Editing an antibody against an Actinomycetes Mov34/MPN/PAD-1 family protein

A tryptophan on a helix was the most distinctive residue of the site. It shared that helix with a tyrosine and a pair of leucines, while acidic residues lay on the neighboring loops and strands. This surface belonged to the target, a Mov34/MPN/PAD-1 family protein from Actinomycetes, or possibly one domain of it. The binder was an antibody Fv, made of heavy chain (HC) and light chain (LC) variable domains.

Target sequence: MLTIDQATYDAIVAHAKRDHPDECCGIVAGPEGSDRPERHVEMVNAAGSPTFYEFDSTELLELYKQMWDNDEEPVVVYHSRT

Starting design: VH: QVQLQESGAEVMKPGASVKISCKATGYTFDDQATEWMKQRPGGGLEYIGEIFLSSGRTYYNEKFKGKATFTADTSSNTAYMQLSSLTSEDSAVYYCARTHDKRHYWGQGTTLTVSS VL: DIELTQSPATLSVTPGDSVSLSCRASQSILFTLHWYQQKSHEPPRLLIKYALRRMSGIPSRFSGSGSGTDFTLSINSVETEDFGMYFCGQKFIKPHTFGGGTKLEIK

Predicted complex (target, then binder):
């Protein structure tokens, strides 16, 4: 069972509200192997659409490289529904 | 120097239970997942689930709920998997695995043979 | 559950050949795809993490590419110690799953 703190949950909701009516998307990173969501990263929905989402490939690769350097991995992948 | 040492091979009768251990040595205990996998002869790998030794938190693949039970002993840095109500379908090699310090370690495997 | 489909099932090659092994996911797993090598009577060994990151101690002839649903493990100039089974695995969504494997064998 994953536990997300209130501040992270509120940030995800705020991200969704800012991007409405387009879907938002993002990742919450955590320490590798921990299953603990600790670092919220908003991502650009490359689709620019209210009905589906797509991570920008370059932004996504850079995030993965950043996570590698920090011994992190994606724990939560989120997107809003309209 | 980091090692995961699993308990030895087991030969069991149908209907029995078995408990397989996975002891980590060579590093300081942390709260990362210990994963369990099954590999039948000639077959691919199946993820059974995982346990976090410090918190005791678990996840079970639906295919193994009721079959596998995970426990842990943090003082000995050891994870356990119990398999219950054994059948011939449980005959396999069982692996534990953990991530530590950017590396991914596997135990040597525990061969379980269930014969009628 | 995310299905991983590996192809081909078997590759028969001569040492020195270069090969590519394919893994296709039933839905996007971003970069969260890992490659493992398993030799006879040994546990699996992690070669490539997150589709692209070669693990420490793995020879540079191994490389990974791809993202989303299509992933490739490349071995440049296969050596005799490379023969064995290769699995892809995903840890993007639980339950974690593995491909059926590709056997790399001597021709």
């Amino acid at each position: 069972m994953l536990t997300i703190d209130q501040a992270t949950y509120d940030a995800i909701v705020a991200h969704a509200k800012r991007d409405h009516p387009d879907e938002c998307c993002g990742i919450v990173a955590g320490p590798e192997g921990s299953d603990r969501p600790e670092r919220h990263v908003e991502m650009v929905n490359a689709a620019g659409s209210p009905t589906f989402y797509e991570f920008d490939s370059t932004e996504l690769l850079e995030l993965y490289k950043q996570m590698w350097d920090n011994d992190e991995e994606p724990v939560v992948v989120y997107h809003s529904r309209t | 120097q980091v090692q995961l040492q699993e308990s030895g091979a087991e030969v069991m009768k149908p209907g029995a239970s078995v408990k397989i251990s996975c002891k980590a040595t060579g590093y300081t205990f942390d709260d990362q997942a210990t994963e369990w996998m099954k590999q039948r002869p000639g077959g691919g790998l199946e993820y059974i689930g995982e346990i976090f030794l410090s918190s005791g938190r678990t996840y079970y693949n639906e295919k193994f709920k009721g079959k596998a039970t995970f426990t842990a002993d943090t003082s000995s840095n050891t994870a356990y998997m119990q398999l219950s109500s054994l059948t011939s379908e449980d005959s396999a090699v069982y692996y534990c695995a953990r991530t530590h310090d950017k590396r991914h370690y596997w135990g040597q495997g525990t061969t379980l043979t269930v014969s009628s | 559950d995310i299905e991983l489909t590996q192809s081909p099932a078997t590759l028969s090659v001569t040492p020195g050949d270069s090969v590519s092994l394919s893994c296709r996911a039933s839905q996007s797993i971003l970069f969260t795809l890992h490659w493992y090598q398993q030799k006879s009577h040994e546990p699996p060994r992690l070669l490539i993490k997150y589709a692209l990151r070669r693990m420490s101690g793995i020879p540079s002839r191994f490389s990974g590419s791809g993202s989303g649903t299509d992933f490739t493990l490349s071995i440049n100039s296969v050596e005799t110690e490379d023969f064995g089974m290769y699995f892809c695995g995903q840890k993007f969504i639980k339950p974690h799953t593995f491909g059926g494997g590709t056997k790399l064998e001597i021709k």

All structures and outcomes here were computed, with binding judged from a model's assessment of the interface and never measured. Numbering is sequential along each chain rather than following an antibody scheme. Binder residues are marked HC or LC, and unmarked residues belong to the target.

In the starting design, HC Gln32, HC Ala33, HC Phe52 and HC Arg57 met the target loop running from Glu32 to Asp35. The LC covered the helix, with LC Leu30 and LC Phe31 against Leu60 and Tyr64, and LC Tyr50 and LC Arg53 against Trp68. This design served as the initial running best.

The first variant changed LC tyrosine 50 to phenylalanine, in CDR-L2, and predicted binding was improved. The tyrosine had rested against Tyr64 and Trp68 and hydrogen bonded to Glu73. Phenylalanine gave up that bond but still touched those residues and also reached Met67. Elsewhere, LC Met55 met Trp68, and HC Lys102 stopped packing against Asp71. This largely nonpolar spot seemed to suit a ring without a hydroxyl. The edit was carried forward.

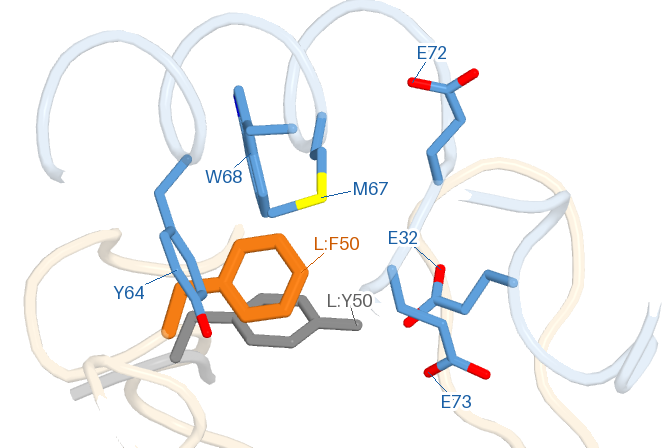
LC tyrosine 50 (gray) to phenylalanine (orange), with target residues including Tyr64, Met67, Trp68 and Glu73 in blue. Here and below, any dashes link polar atoms that lie close in one sampled model; the description keeps to bonds found in a majority of the models.

Combining LC phenylalanine 50 to isoleucine with LC arginine 53 to tryptophan was disfavored by the calculation. Isoleucine kept Tyr64 and Trp68 but lost Met67 and Glu73. The new tryptophan spread across Tyr64, Lys65 and Trp68, while LC Met55 lost its contact with Trp68. Losing the ring at LC position 50 was a plausible cause, though the paired edits could not be separated. Neither was kept.

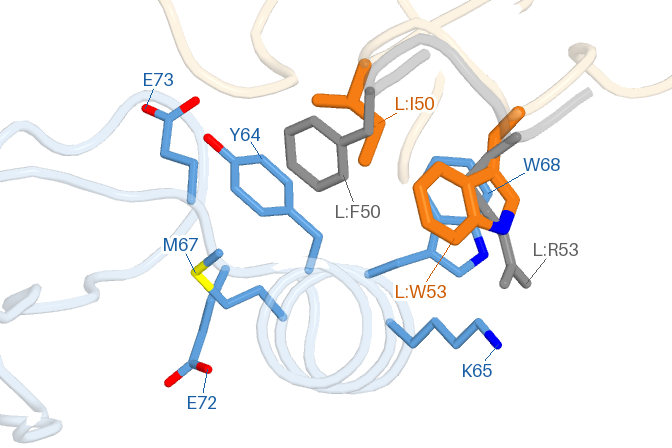
LC phenylalanine 50 to isoleucine and LC arginine 53 to tryptophan, beside Tyr64, Lys65, Met67 and Trp68.

Changing LC phenylalanine 50 to serine on its own made predicted binding weaker. The small polar side chain reached only Tyr64, and HC Lys102 also came away from Trp68. This suggested that the position needed enough nonpolar bulk to span the helix face, and phenylalanine stayed.

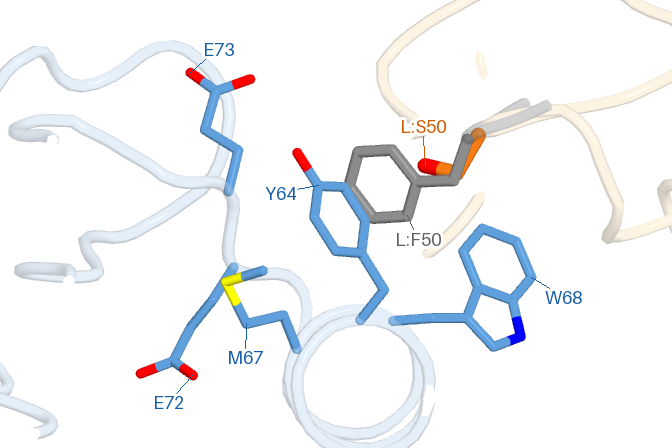
LC phenylalanine 50 to serine, with Tyr64, Met67, Trp68 and Glu73.

In CDR-L1, LC leucine 30 to arginine left the design far less likely to bind, by the model. Leucine had nestled among Phe55, Leu60 and Tyr64. The variant could not be placed reliably on the target, so its contacts were unknown, but pushing a charge into that hydrophobic cluster was probably costly. Leucine was retained.

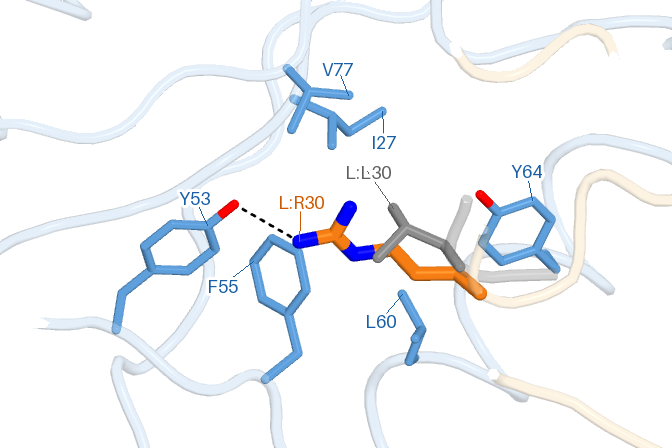
LC leucine 30 to arginine, near Ile27, Phe55, Leu60 and Tyr64.

With HC aspartate 31 to tyrosine and LC arginine 53 to tyrosine together, predicted binding was essentially unchanged. In CDR-H1, tyrosine lay against Ser34 and Arg36, which the aspartate had only grazed. The LC tyrosine kept Trp68 and added Lys65, and LC Phe50 reached Pro74, but HC Arg57 lost its hydrogen bond to the Ser34 backbone. Wider contact brought no net gain, and the running best stood.

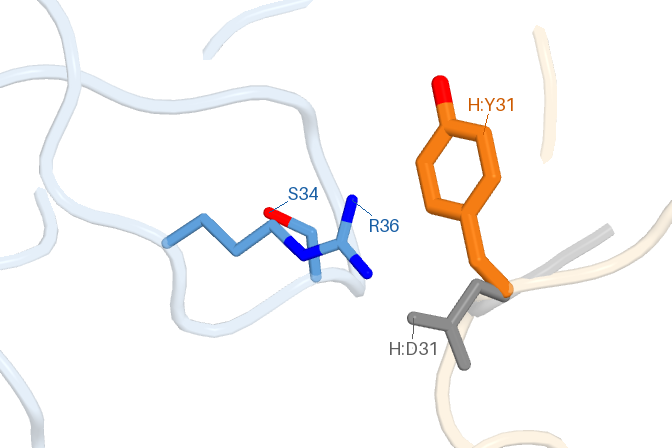
HC aspartate 31 to tyrosine, beside Ser34 and Arg36.

The edit of HC glutamate 50 to tyrosine, in CDR-H2, was predicted to be harmful. Glutamate had sat near the similarly charged Asp35, whereas tyrosine packed against it and formed a hydrogen bond. Farther away, HC Lys102 traded packing on Trp68 for Asp71, HC Asp101 moved away from Asp71, and LC Phe92 met Pro74. Most of this looked favorable, so the contacts did not explain the result. The edit was dropped.

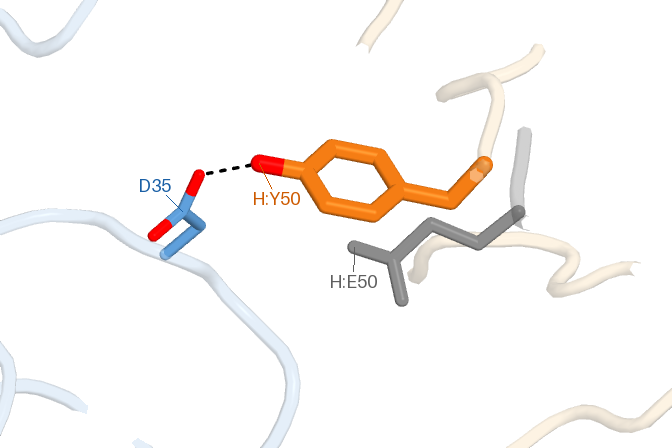
HC glutamate 50 to tyrosine, next to Asp35.

The next variant paired HC aspartate 31 to asparagine with LC phenylalanine 31 to valine, and predicted binding was greatly reduced. No dependable complex emerged. The aspartate had only brushed the target loop, while the phenylalanine had covered Leu60, Leu61 and Tyr64. Shrinking that ring was therefore the likelier cause, although neither edit was tested alone. Both were discarded.

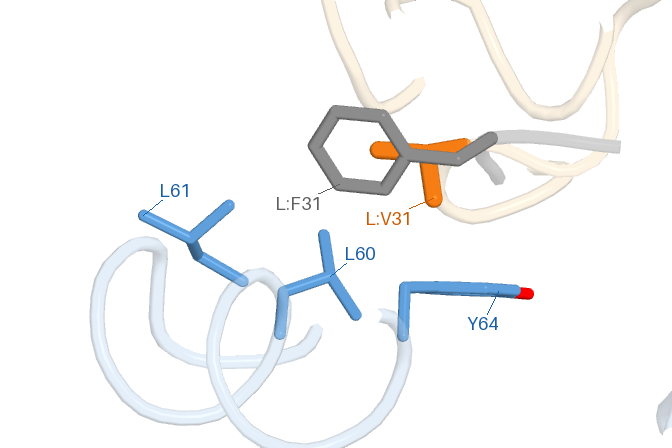
LC phenylalanine 31 to valine, with Leu60, Leu61 and Tyr64.

The calculation disfavored HC arginine 57 to leucine. This CDR-H2 arginine had formed a salt bridge with Asp35 and a hydrogen bond to the Ser34 backbone. Leucine made no lasting contact, and new packing between HC Phe52 and Gly33 apparently did not compensate. The acidic loop seemed to call for a long, positive side chain, and arginine remained.

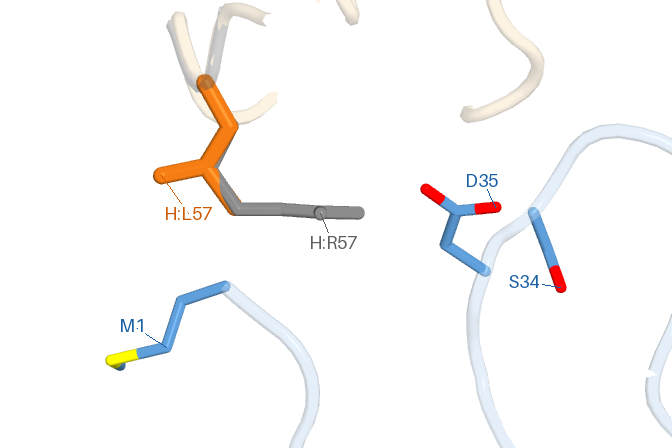
HC arginine 57 to leucine, near Met1, Ser34 and Asp35.

When LC leucine 52 was changed to serine, predicted binding was much weaker, and the model found no convincing arrangement of the complex. The leucine had only skimmed Leu61, so direct contacts did not account for so large an effect. It may have supported the shape of CDR-L2, and it was left in place.

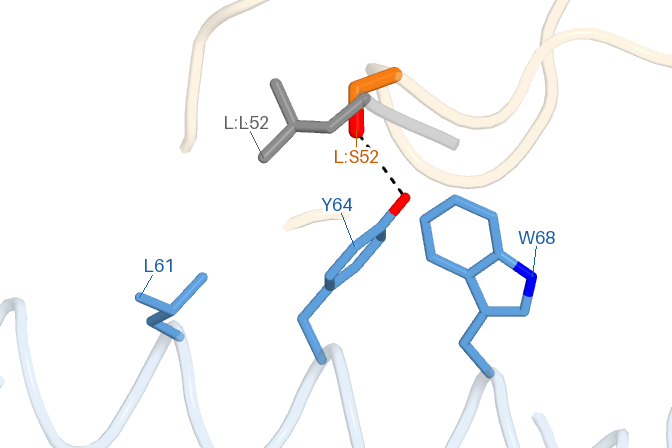
LC leucine 52 to serine, with Leu61, Tyr64 and Trp68.

Changing LC arginine 53 to methionine made the design more likely to bind, by the model. Methionine preserved the contact with Trp68 and added one with Lys65. A flexible, neutral side chain plausibly sat beside that lysine more comfortably than a positive one. Tryptophan and tyrosine had also reached Lys65 without an overall gain, so either shape mattered too or their companion edits had masked a benefit. This variant became the running best.

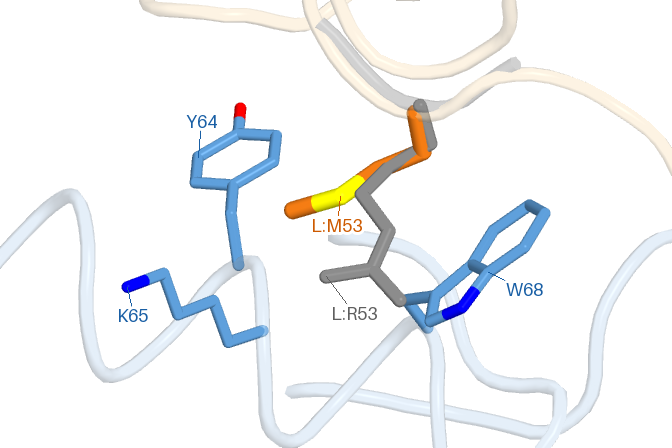
LC arginine 53 to methionine, beside Tyr64, Lys65 and Trp68.

One position along, LC arginine 54 to leucine was predicted to be harmless but offered no clear gain. Both side chains made only glancing contact with Trp68, as might be expected at the rim of an interface. The edit was not adopted.

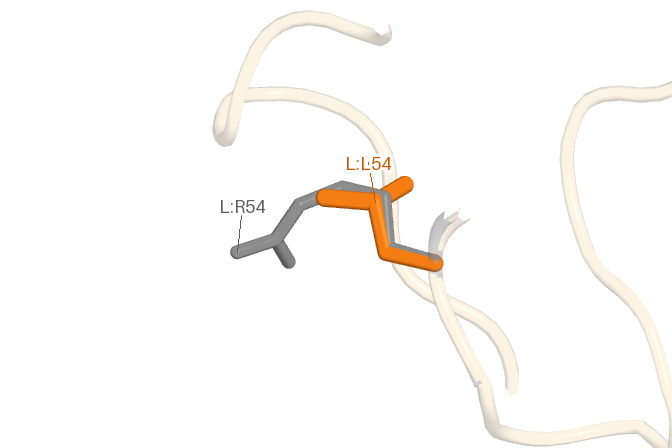
LC arginine 54 to leucine, with no target residue near enough to be drawn.

Pairing LC phenylalanine 31 to tyrosine with LC arginine 54 to leucine left predicted binding about the same. Tyrosine covered Leu60, Leu61 and Tyr64 as phenylalanine had, and the leucine again stayed at the fringe of Trp68. Set beside the valine variant, this suggested that LC position 31 preferred an aromatic ring and tolerated a hydroxyl. Neither edit was carried forward.

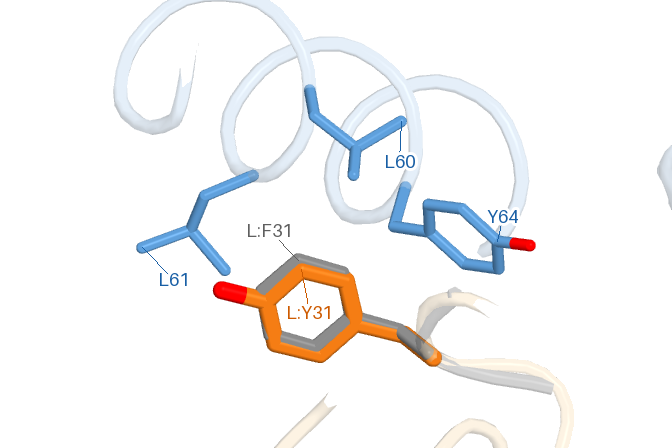
LC phenylalanine 31 to tyrosine, with Leu60, Leu61 and Tyr64.

A variant carrying LC threonine 32 to serine and LC lysine 91 to arginine had stronger predicted binding. Serine kept the hydrogen bond to Tyr64 and also packed against it. In CDR-L3, the lysine had lacked a steady partner, whereas arginine formed salt bridges with Glu32 and Glu73, and neighboring LC Phe92 gained Pro74. Arginine's broad guanidinium group can engage several carboxylates at once, which offered a possible explanation, but neither edit could be credited alone. Both entered the running best.

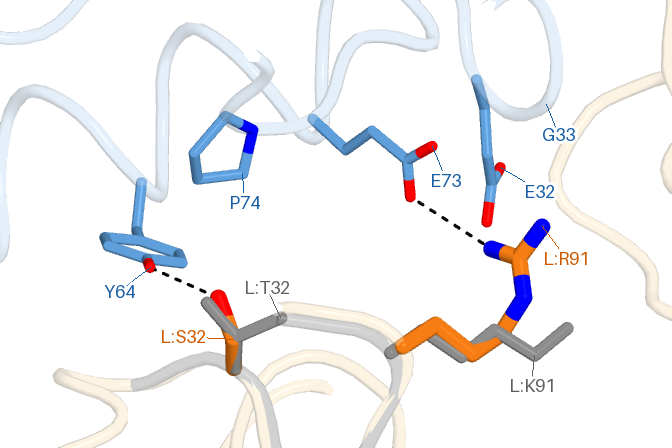
LC threonine 32 to serine and LC lysine 91 to arginine, among Glu32, Tyr64, Glu73 and Pro74.

At the same positions, LC serine 32 to glycine with LC arginine 91 to serine was strongly disfavored by the calculation. Glycine lost the hydrogen bond and scarcely reached Tyr64, the salt bridges to Glu32 and Glu73 disappeared, and LC Phe50 lost Met67. The polar links probably mattered, though their separate shares were unresolved. The running best was kept.

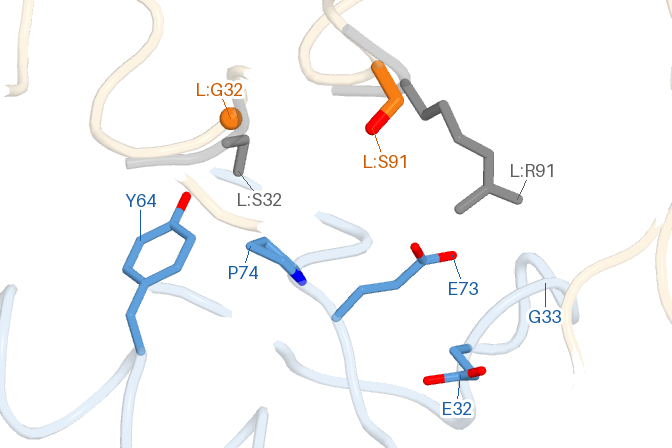
LC serine 32 to glycine and LC arginine 91 to serine, among Glu32, Tyr64, Glu73 and Pro74.

Together, LC serine 32 to tyrosine and LC phenylalanine 92 to tryptophan were predicted to be very harmful. Serine had fitted against Tyr64, and phenylalanine against Pro74 and Val77. The variant had no trustworthy placement, so crowding by one or both larger side chains was only an inference. These edits were set aside.

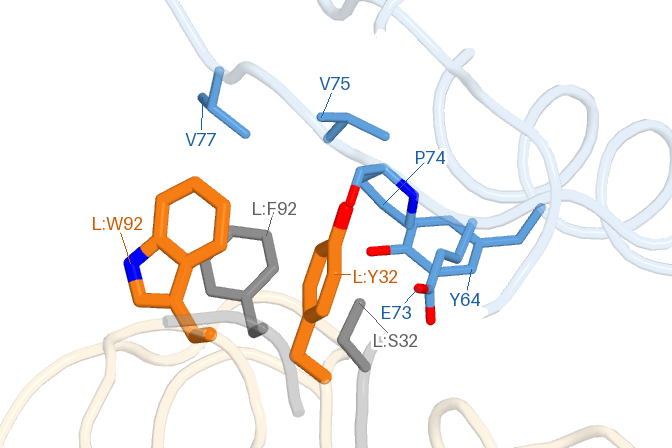
LC serine 32 to tyrosine and LC phenylalanine 92 to tryptophan, overlaid on the earlier design's pose near Tyr64, Pro74 and Val77.

The best design overall combined LC threonine 32 to serine, LC tyrosine 50 to phenylalanine, LC arginine 53 to methionine and LC lysine 91 to arginine. Its predicted binding was far stronger than that of the starting design, and the model was moderately confident in its interface.

Final design: VH: QVQLQESGAEVMKPGASVKISCKATGYTFDDQATEWMKQRPGGGLEYIGEIFLSSGRTYYNEKFKGKATFTADTSSNTAYMQLSSLTSEDSAVYYCARTHDKRHYWGQGTTLTVSS VL: DIELTQSPATLSVTPGDSVSLSCRASQSILFSLHWYQQKSHEPPRLLIKFALMRMSGIPSRFSGSGSGTDFTLSINSVETEDFGMYFCGQRFIKPHTFGGGTKLEIK

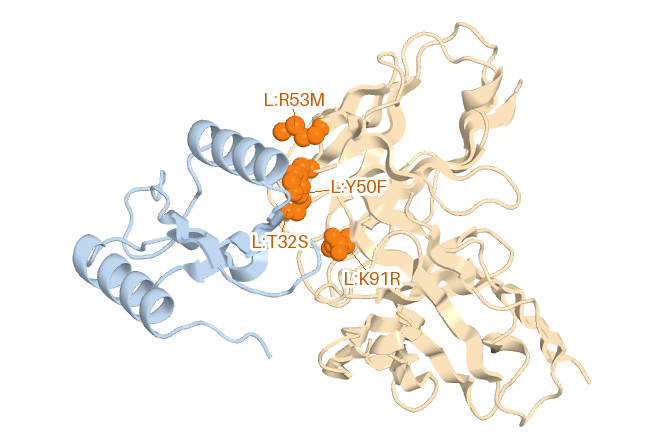
The whole final complex, with the target in pale blue, the binder in pale orange and side chains that differ from the start as orange spheres.

The predictions favored a binder that covered the target's helix with largely nonpolar side chains. That meant leucine at LC position 30 and an aromatic ring at LC position 31 around Leu60 and Tyr64, phenylalanine at LC position 50 across Tyr64, Met67 and Trp68, and methionine at LC position 53 beside Lys65 and Trp68. For the acidic surroundings they favored positive partners, with HC Arg57 at Asp35 and LC Arg91 between Glu32 and Glu73, the latter accompanied by a small hydrogen bonding partner for Tyr64 in LC Ser32.

The calculation disfavored arginine at LC position 30, serine at LC positions 50 or 52, leucine at HC position 57, and tyrosine at HC position 50, even though that tyrosine removed an apparent charge repulsion. On the less certain evidence of paired edits, it also argued against shrinking LC position 31, trimming LC positions 32 and 91 together, or enlarging LC positions 32 and 92 together.